Side-chain swaps in a minibinder against an archaeal winged helix-turn-helix regulator

The binder covered a mostly helical surface of its target, an archaeal winged helix-turn-helix transcriptional regulator. Leucines, phenylalanines and a tryptophan lay there among charged and polar side chains. The binder had 93 residues and three helices.

Target sequence: MSSDYLDSSERKMLELHARRKIYETVQKSPGCHFREIERRSGLATGSARYHLVYLAKRGLINEVKDAGNIRYFPKSIVSGDKKLLGILRQKSMRDILLYILTHENCNHEHIVKAVPLSPSTVSWHVKKLQEQEIIACSKRGRKAFYTVRIDKDEIKNLLITYKESFFDSLVNNIVEMWETE

Starting binder: WLSKKAKKIIKIMKKIFKKIKKAFDDSSSSSSDDHHHHHSSLSSDEFLKAIHNFQILIKLFKKFKKVMKKLSPEEQKEIRKEKQDFLKFVKKQ

Computed backbone of the complex, before any changes:
């Protein structure tokens, strides 16, 4: 079952159109929440929930709890990539991480000017990224400077591999921002 | 005056969104070429340029939001078509 392809039993499970649609949605958009899957699949809430539970129980997808919410991942994604994908799908954390990625040794003030967040919100997210060992802080005199601690190619490769997940998140952010105006 | 500024921001946002999308779409077209090239289809420079464009897009949304807050109801009517067209374009991507 841990192979690169589905066995005959797994292929038979996916013959049901609704279940296959849920499975394919998770493969294309790793780390998505239930509401995102429901919207993209077009299935009724009960149907989408049933098939997600079914697929997770049978090991064709993975559930990961994140602060009371469940994110869904293909079975092939390793633990470290799940964490980074979750961060990259969260607008606030993503924007801060990508700014630090492109602006080595930036400080807090640089980040606050660059992202549409309050200074206290930026501080909270930066602290979380430090706690998760995604970024590092170094001090020069009284000032703190930030760099990305993880391999930068890991971020690049993840965004390219799962570009549809990244763009779906961006589209959702734009739509939400546009509709509240 | 302000409605013209809002329309210009929408046009620029559309251009930048297309650039970002194109960069990522081009990068995924040859993901199995390890034996032919030994290089990813998206260089580190091209990746960083795409991320930079994403950051510009964020700044433009912030600027657009500020301009929209200053528009009168009449001015908002003037840009409604452009706003709706951009939303339709984004949703189709």
């Amino acid at each position: 079952m841990s192979s690169d392809y589905l066995d005959s039993s797994e292929r038979k499970m996916l013959e049901l159109h609704a279940r296959r649609k849920i499975y394919e949605t998770v493969q294309k958009s790793p780390g998505c929440h239930f509401r995102e899957i429901e919207r993209r699949s077009g299935l009724a809430t009960g149907s989408a929930r049933y098939h997600l539970v079914y697929l997770a129980k049978r090991g064709l997808i993975n559930e990961v709890k994140d602060a009371g919410n469940i994110r869904y991942f293909p079975k092939s994604i390793v633990s470290g990539d799940k964490k980074l994908l979750g961060i990259l799908r969260q607008k606030s954390m993503r924007d801060i991480l990508l700014y630090i990625l492109t602006h080595e040794n930036c400080n807090h003030e640089h980040i606050v000017k660059a992202v549409p967040l309050s200074p206290s919100t930026v501080s909270w997210h930066v602290k979380k990224l430090q706690e998760q060992e995604i970024i590092a802080c170094s001090k020069r005199g009284r000032k703190a400077f930030y760099t990305v601690r993880i391999d930068k190619d890991e971020i690049k490769n993840l965004l390219i591999t799962y570009k549809e997940s990244f763009f779906d998140s961006l589209v959702n952010n734009i739509v939400e921002m546009w509709e509240t105006e | 005056w302000l409605s013209k500024k809002a329309k210009k921001i929408i046009k620029i946002m559309k251009k930048i969104f297309k650039k970002i999308k194109k960069a990522f779409d081009d990068s995924s077209s040859s993901s199995s070429d390890d034996h032919h090239h030994h290089h990813s289809s998206l260089s580190s420079d091209e990746f960083l340029k795409a991320i930079h464009n994403f950051q510009i897009l964020i700044k433009l949304f912030k600027k657009f939001k500020k301009v929209m807050k200053k528009l009168s109801p009449e001015e908002q009517k003037e840009i409604r078509k452009e706003k709706q067209d951009f939303l339709k374009f984004v949703k189709k991507q």

All structures and outcomes here were computed by a predictive model, and none was measured in an assay. Each trial made several swaps in the parent, the best design up to that point, and was compared with it.

Trial 1. Binder Leu2 went to Lys, Gln55 to Leu and Glu75 to Ala. Only Gln55 had made steady contact, hydrogen bonding to target Thr102 and the backbone of Leu98. The result was a large predicted loss, and the parent stayed. The model could not place the variant reliably. Leucine cannot make those hydrogen bonds, but the other two swaps might equally have disturbed the binder itself.

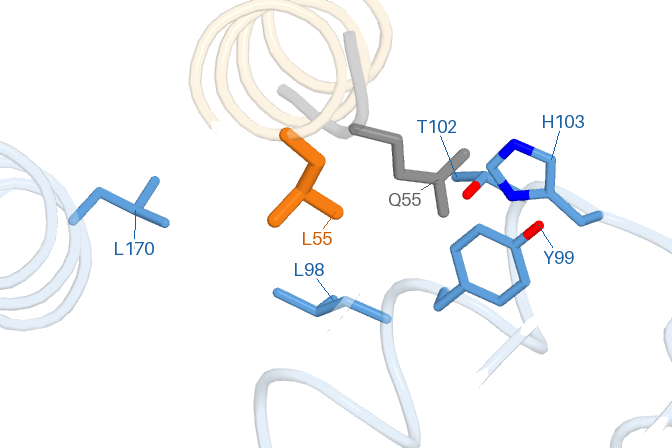
Binder Gln55 to Leu near target Leu98, Tyr99 and Thr102, with the old side chain gray, the new one orange and target residues blue. Here and below, any dashes link polar atoms that lie close in one sampled model; the description keeps to bonds found in a majority of the models.

Trial 2. The swaps were binder Phe61 to Lys and Lys91 to Gln. The phenylalanine had rested on target Met177 and Trp178, the lysine on target Val175. Computed binding went down. Lys61 still reached Met177 but lay near the target's own Lys91, while Gln91 only grazed Val175. A positive charge in a greasy site, close to another positive charge, was a plausible cause.

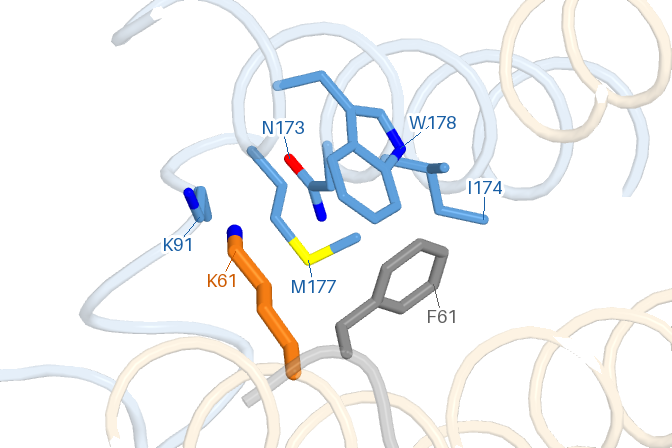
Binder Phe61 to Lys beside target Lys91, Met177 and Trp178.

Trial 3. Binder Ile20, which lay against target Phe167, became Val, and Phe24, which covered target Leu159, Lys163 and Phe167, became Gln. The variant ranked level with the parent and was not kept. Val20 had no steady partner and Gln24 retained only Phe167. New contacts elsewhere, including binder Ser27 against target Lys163, may have compensated.

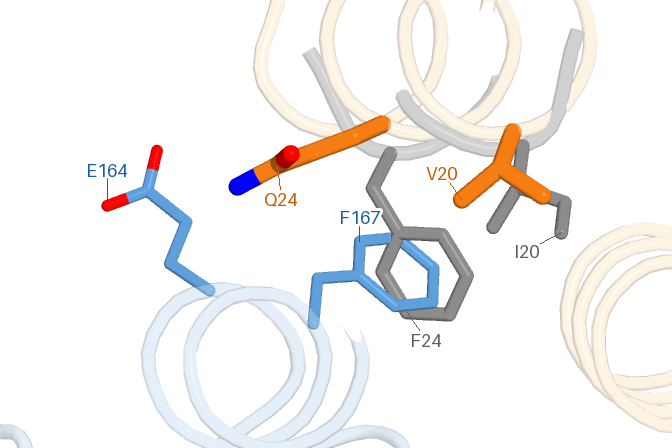
Binder Phe24 to Gln and Ile20 to Val near target Glu164 and Phe167, with the old binder superimposed on the new pose.

Trial 4. Binder Ile10 went to Met and Lys21 to Gln. The isoleucine had brushed target Trp178, and the lysine had leaned on target Phe167. Predicted affinity was lower. Yet Met10 packed against Trp178 and Gln21 stayed on Phe167, so the contacts did not explain the loss.

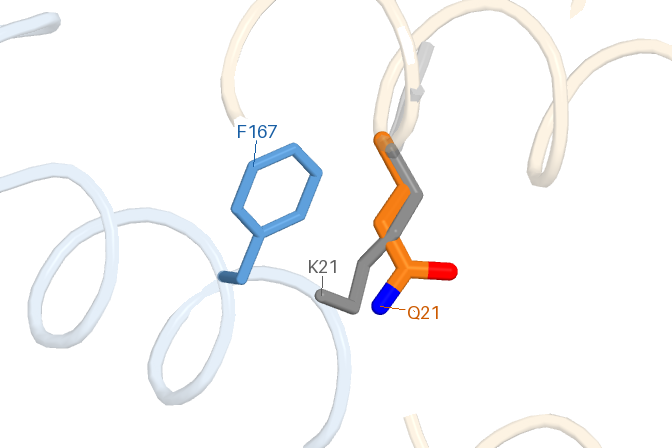
Binder Lys21 to Gln beside target Phe167.

Trial 5. Binder Phe24 and Phe47 both went to Glu, and Ile58 to His. Phe24 had covered target Leu159, Lys163 and Phe167; Phe47 had met target Leu101, Lys156 and Leu159; Ile58 had touched target Pro116. The variant ranked far lower, with no trustworthy binding arrangement. Carboxylates are costly to remove from water, so placing two against largely nonpolar surface was probably harmful.

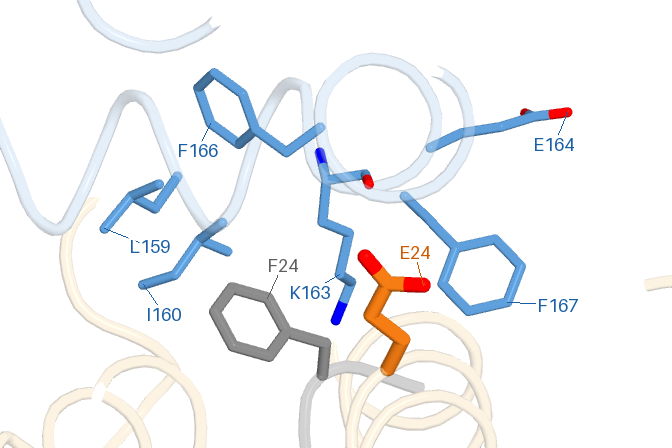
Binder Phe24 to Glu near target Leu159, Lys163 and Phe167.

Trial 6. Binder Phe17, resting on target Ile174, was changed to Leu, and Ile20, resting on target Phe167, to Lys. The pair was predicted to be damaging. Leu17 barely reached target Val171, and Lys20 barely reached Phe167. Thinner nonpolar packing along the first helix may have outweighed a new salt bridge between binder Lys91 and target Glu179.

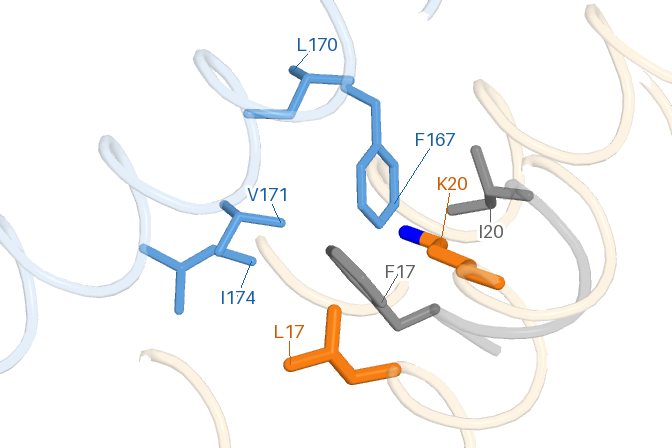
Binder Phe17 to Leu and Ile20 to Lys facing target Phe167, Val171 and Ile174.

Trial 7. The swaps were binder Met13 to Val, Phe24 to Pro and Leu87 to Arg. Met13 had touched target Trp178, Phe24 target Leu159, Lys163 and Phe167, and Leu87 target Val175 and Trp178. Computed binding fell sharply, and no dependable pose emerged. Proline tends to break helices and arginine brought charge to a nonpolar contact, so either could have been responsible.

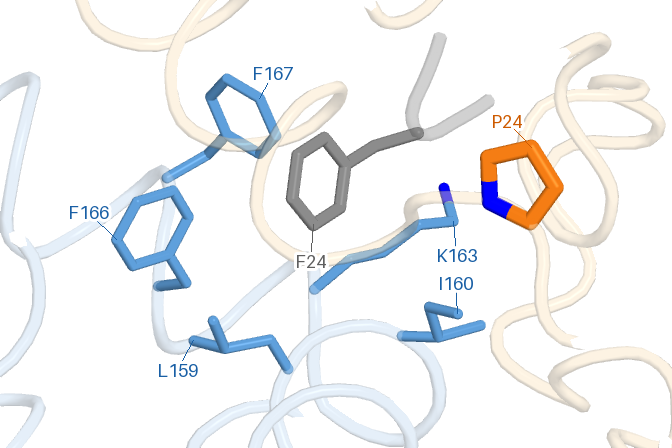
Binder Phe24 to Pro, overlaid on the parent's pose, near target Leu159, Lys163 and Phe167.

Trial 8. Binder Ile58, next to target Pro116, went to Val, and Phe86, next to target Trp178, went to Tyr. Both together were predicted to be tolerated, and the parent remained. Each new residue kept its predecessor's partner, probably because valine is still nonpolar and tyrosine still aromatic.

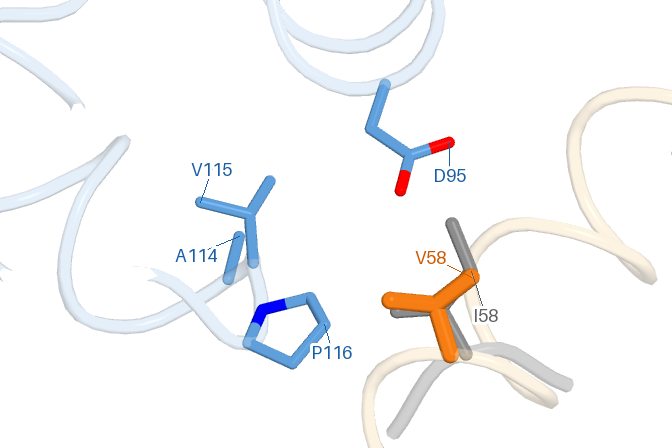
Binder Ile58 to Val near target Asp95 and Pro116.

Trial 9. Binder Phe47 became Glu and Phe86 became Met. The former had packed against target Leu101, Lys156 and Leu159, the latter against target Trp178. A large predicted loss followed, leaving the binder's position uncertain. Glu47 had now appeared in two such losses, suggesting that charge suited this leucine patch poorly, although it was never tried alone.

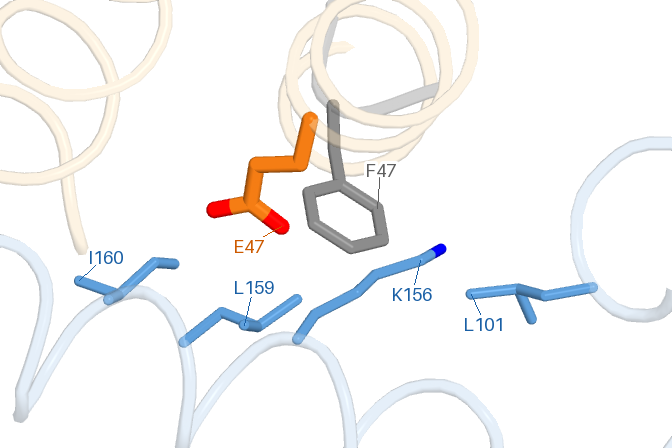
Binder Phe47 to Glu among target Leu101, Lys156 and Leu159.

Trial 10. Binder Lys65, which touched target Glu181, went to Tyr, and binder Lys91, which touched target Val175, went to Met. Predicted affinity was essentially unchanged, so neither was kept. Tyr65 added target Met177, whereas Met91 only skimmed target Val171 and Val175. Binder Phe61 lost target Trp178 and Leu87 lost Val175, perhaps cancelling any benefit.

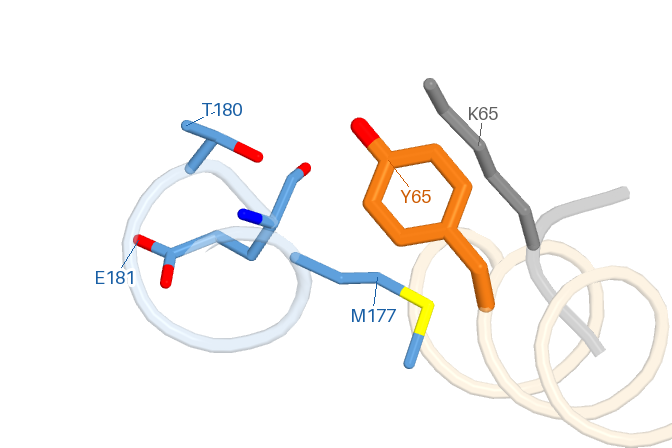
Binder Lys65 to Tyr beside target Met177 and Glu181.

Trial 11. Binder Ile51 went to Ser and Phe86 to Met. Ile51 had sat against target Leu98 and Thr102, and Phe86 against target Trp178. Computed binding went down steeply, and the model found no convincing complex. Small, polar serine may have left a gap over Leu98. However, Met86 was shared with trial 9 and could have contributed to both losses.

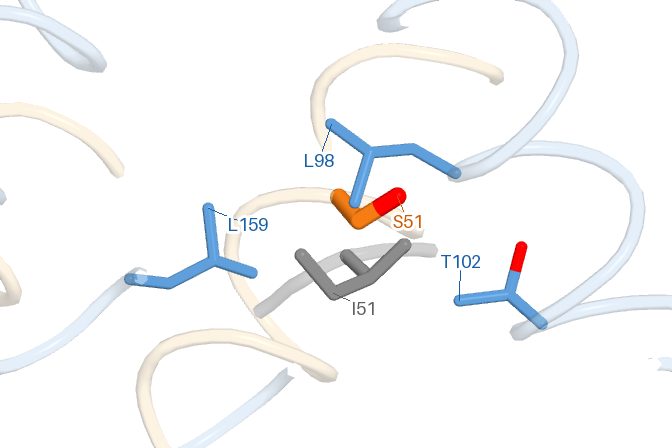
Binder Ile51 to Ser near target Leu98, Thr102 and Leu159.

Trial 12. Binder Ser27, barely in reach of target Ile160, became Ile. Binder Lys83, which lay on target Trp178 and shared a backbone hydrogen bond with it, became Ala. The ranking hardly moved, and the parent stayed. Ile27 packed against target Ile160 and Lys163, and Ala83 still touched Trp178. The lost hydrogen bond was apparently either dispensable or offset by the added packing.

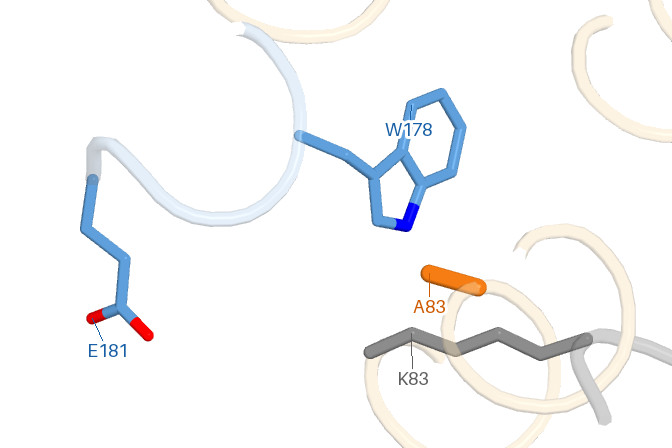
Binder Lys83 to Ala beside target Trp178 and Glu181.

Trial 13. Binder Phe17, on target Ile174, went to Met, and Ile20, on target Phe167, went to Leu. These swaps were predicted to be neutral and were not adopted. Met17 reached both Phe167 and Ile174, while Leu20 lightly touched Phe167 and target Leu170. Unlike the pair in trial 6, this one stayed uncharged and preserved the Ile174 contact, which may explain the difference.

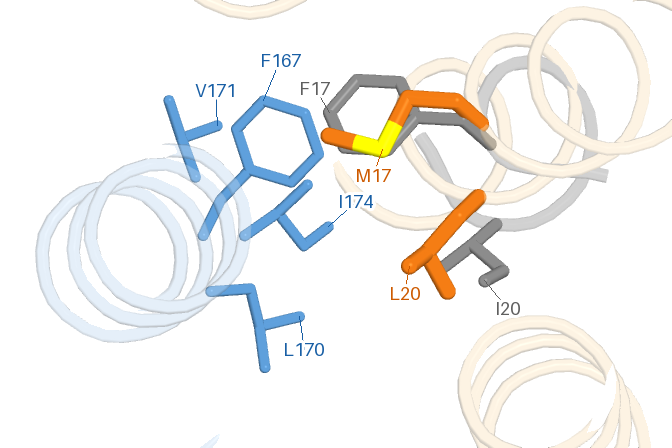
Binder Phe17 to Met and Ile20 to Leu facing target Phe167, Leu170 and Ile174.

Trial 14. The swaps were binder Phe17 to Tyr, Asp25 to Glu and Lys83 to Leu. Phe17 had touched target Ile174, Asp25 had formed a salt bridge with target Lys163, and Lys83 had packed and hydrogen bonded with target Trp178. The variant ranked lower. Tyr17 had no steady contact, Glu25 lost the salt bridge, and Leu83 kept only the packing. Since trial 12 had tolerated losing that hydrogen bond, the first two swaps were likelier causes.

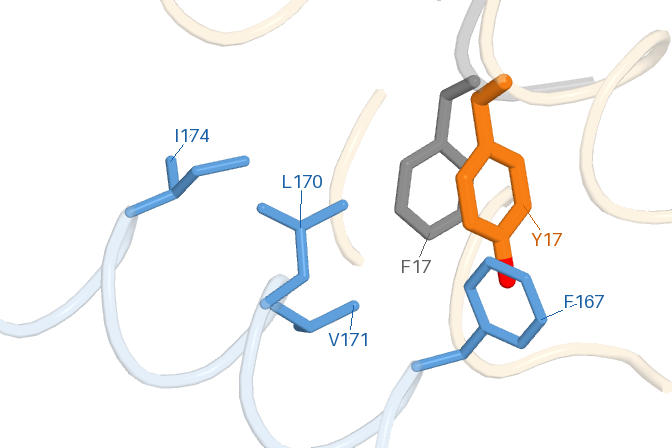
Binder Phe17 to Tyr near target Phe167, Val171 and Ile174.

Trial 15. Binder Met13 went to Phe, Ser27 to Met and Phe54 to Lys. Met13 had touched target Trp178, Ser27 had grazed target Ile160, and Phe54 had bridged target Leu98 and Leu170. Predicted affinity was much lower, and no pose could be trusted. A lysine between two leucines and near target Arg94 was a reasonable suspect, though its effect was not isolated.

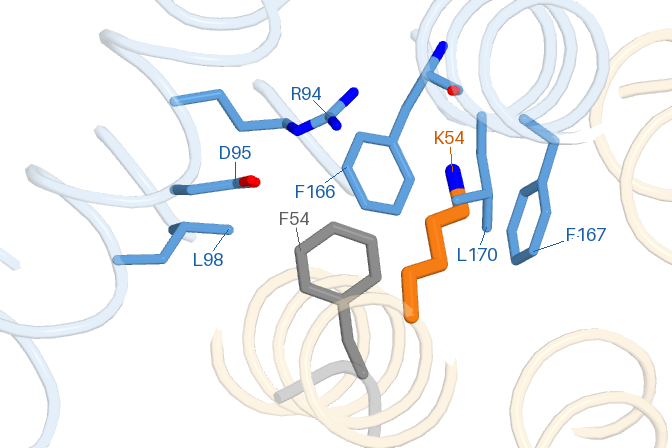
Binder Phe54 to Lys, overlaid on the parent's pose, near target Arg94, Leu98 and Leu170.

Trial 16. Binder Ser44, at the fringe of target Asp153 and Lys156, became Asp, and Phe61, on target Met177 and Trp178, became Met. This gave a predicted gain, and the variant became the parent. Asp44 formed a salt bridge with Lys156, despite the like charge of Asp153 nearby. Met61 packed against target Ile174 and Met177, and binder Leu57 gained target Leu170. Either swap could have helped. Methionine, like the lysine of trial 2, gave up Trp178, suggesting that charge had mattered more there than the missing ring.

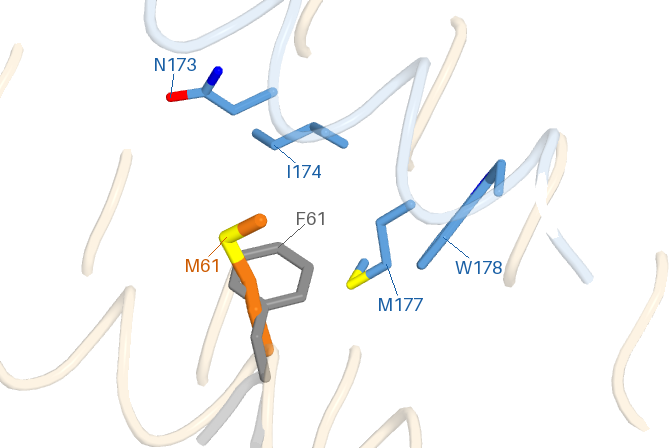
Binder Phe61 to Met beside target Ile174, Met177 and Trp178.

Trial 17. In the parent carrying Asp44 and Met61, binder Ser31 went to Met and Gln55 to Leu. Ser31, in a loop, had no steady partner; Gln55 had hydrogen bonded to target Thr102 and the Leu98 backbone. Computed binding went up, and both swaps were carried forward. Met31 made no steady contact either, while Leu55 packed against target Leu98 and Tyr99, perhaps a favorable trade of hydrogen bonds for nonpolar burial. The large loss in trial 1 therefore probably reflected the accompanying swaps or the different parent.

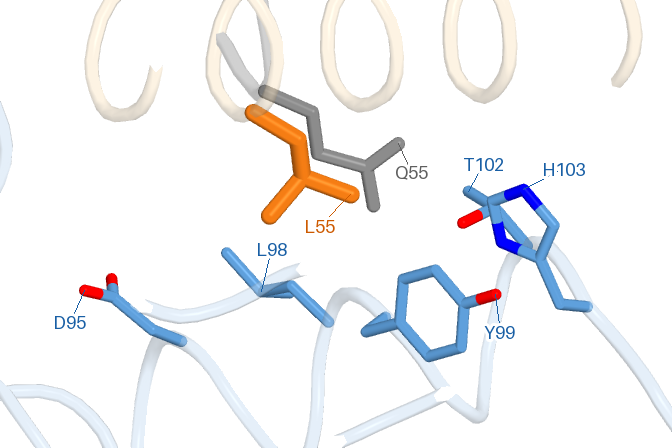
Binder Gln55 to Leu near target Leu98, Tyr99 and Thr102.

Trial 18. Binder Phe54 went to Tyr, Ile58 to Arg and Met68 to Tyr. In this parent, Phe54 had packed against target Arg94, Leu98, Phe166 and Leu170, Ile58 had only brushed target Arg94, Asp95, Pro116 and Leu170, and Met68 had no steady contact. The variant ranked far higher and replaced the parent. Tyr54 kept the ring's packing and added hydrogen bonds to Arg94 and Asp95. Arg58 formed a salt bridge with Asp95 and lay along target Lys91 and Pro116, although close to positive Arg94. Tyr68 reached target Trp178. Satisfying charged groups while preserving nonpolar packing probably helped, but no swap could be credited alone.

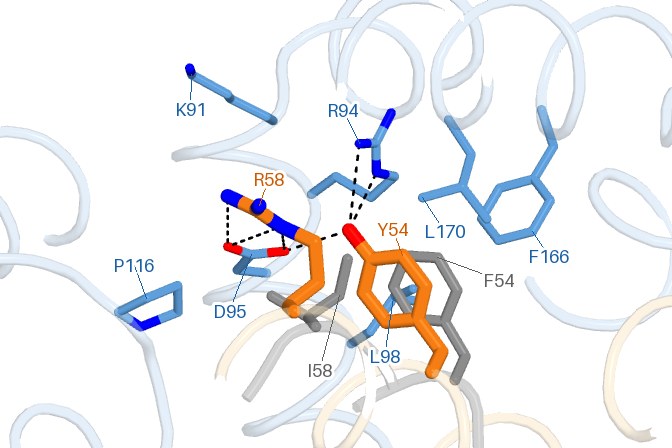
Binder Phe54 to Tyr and Ile58 to Arg among target Lys91, Arg94, Asp95, Leu98 and Pro116.

The design from trial 18 was the best overall, with a confidently modelled interface and far higher predicted affinity than the start. It carried Met31, Asp44, Tyr54, Leu55, Arg58, Met61 and Tyr68.

Final binder: WLSKKAKKIIKIMKKIFKKIKKAFDDSSSSMSDDHHHHHSSLSDDEFLKAIHNYLILRKLMKKFKKVYKKLSPEEQKEIRKEKQDFLKFVKKQ

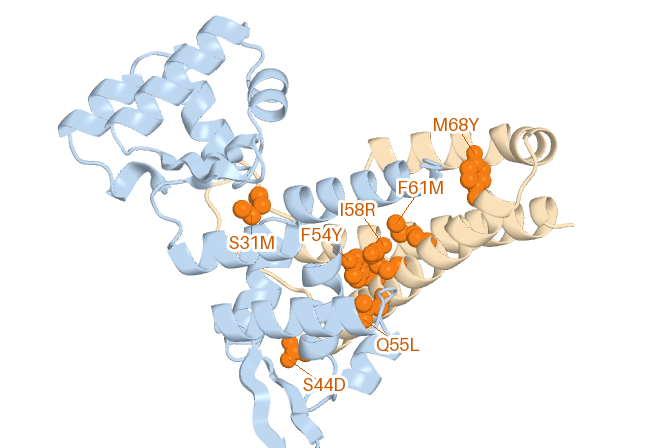
The final complex, with the target pale blue, the binder pale orange and side chains that differ from the start as orange spheres.

The predictions favored broad nonpolar coverage of this target. Binder Phe47, Ile51 and Leu55 covered target Leu98, Tyr99, Leu101 and Leu159. Binder Phe17 and Phe24 lay on target Phe167, though Met17 and Gln24 were each tolerated alongside another swap. Around target Ile174, Met177 and Trp178, the favored binder residues were Met61, Tyr68, Leu87 and an aromatic ring at 86.

Polar groups were favored where they found a partner: binder Asp25 with target Lys163, Asp44 with target Lys156, and Tyr54 and Arg58 with target Asp95. The predictions argued against charges on the nonpolar contacts at binder positions 20, 24, 47, 54, 61 and 87, and against Pro24, Ser51 and Met86. Because every trial combined swaps, these preferences remained inferences.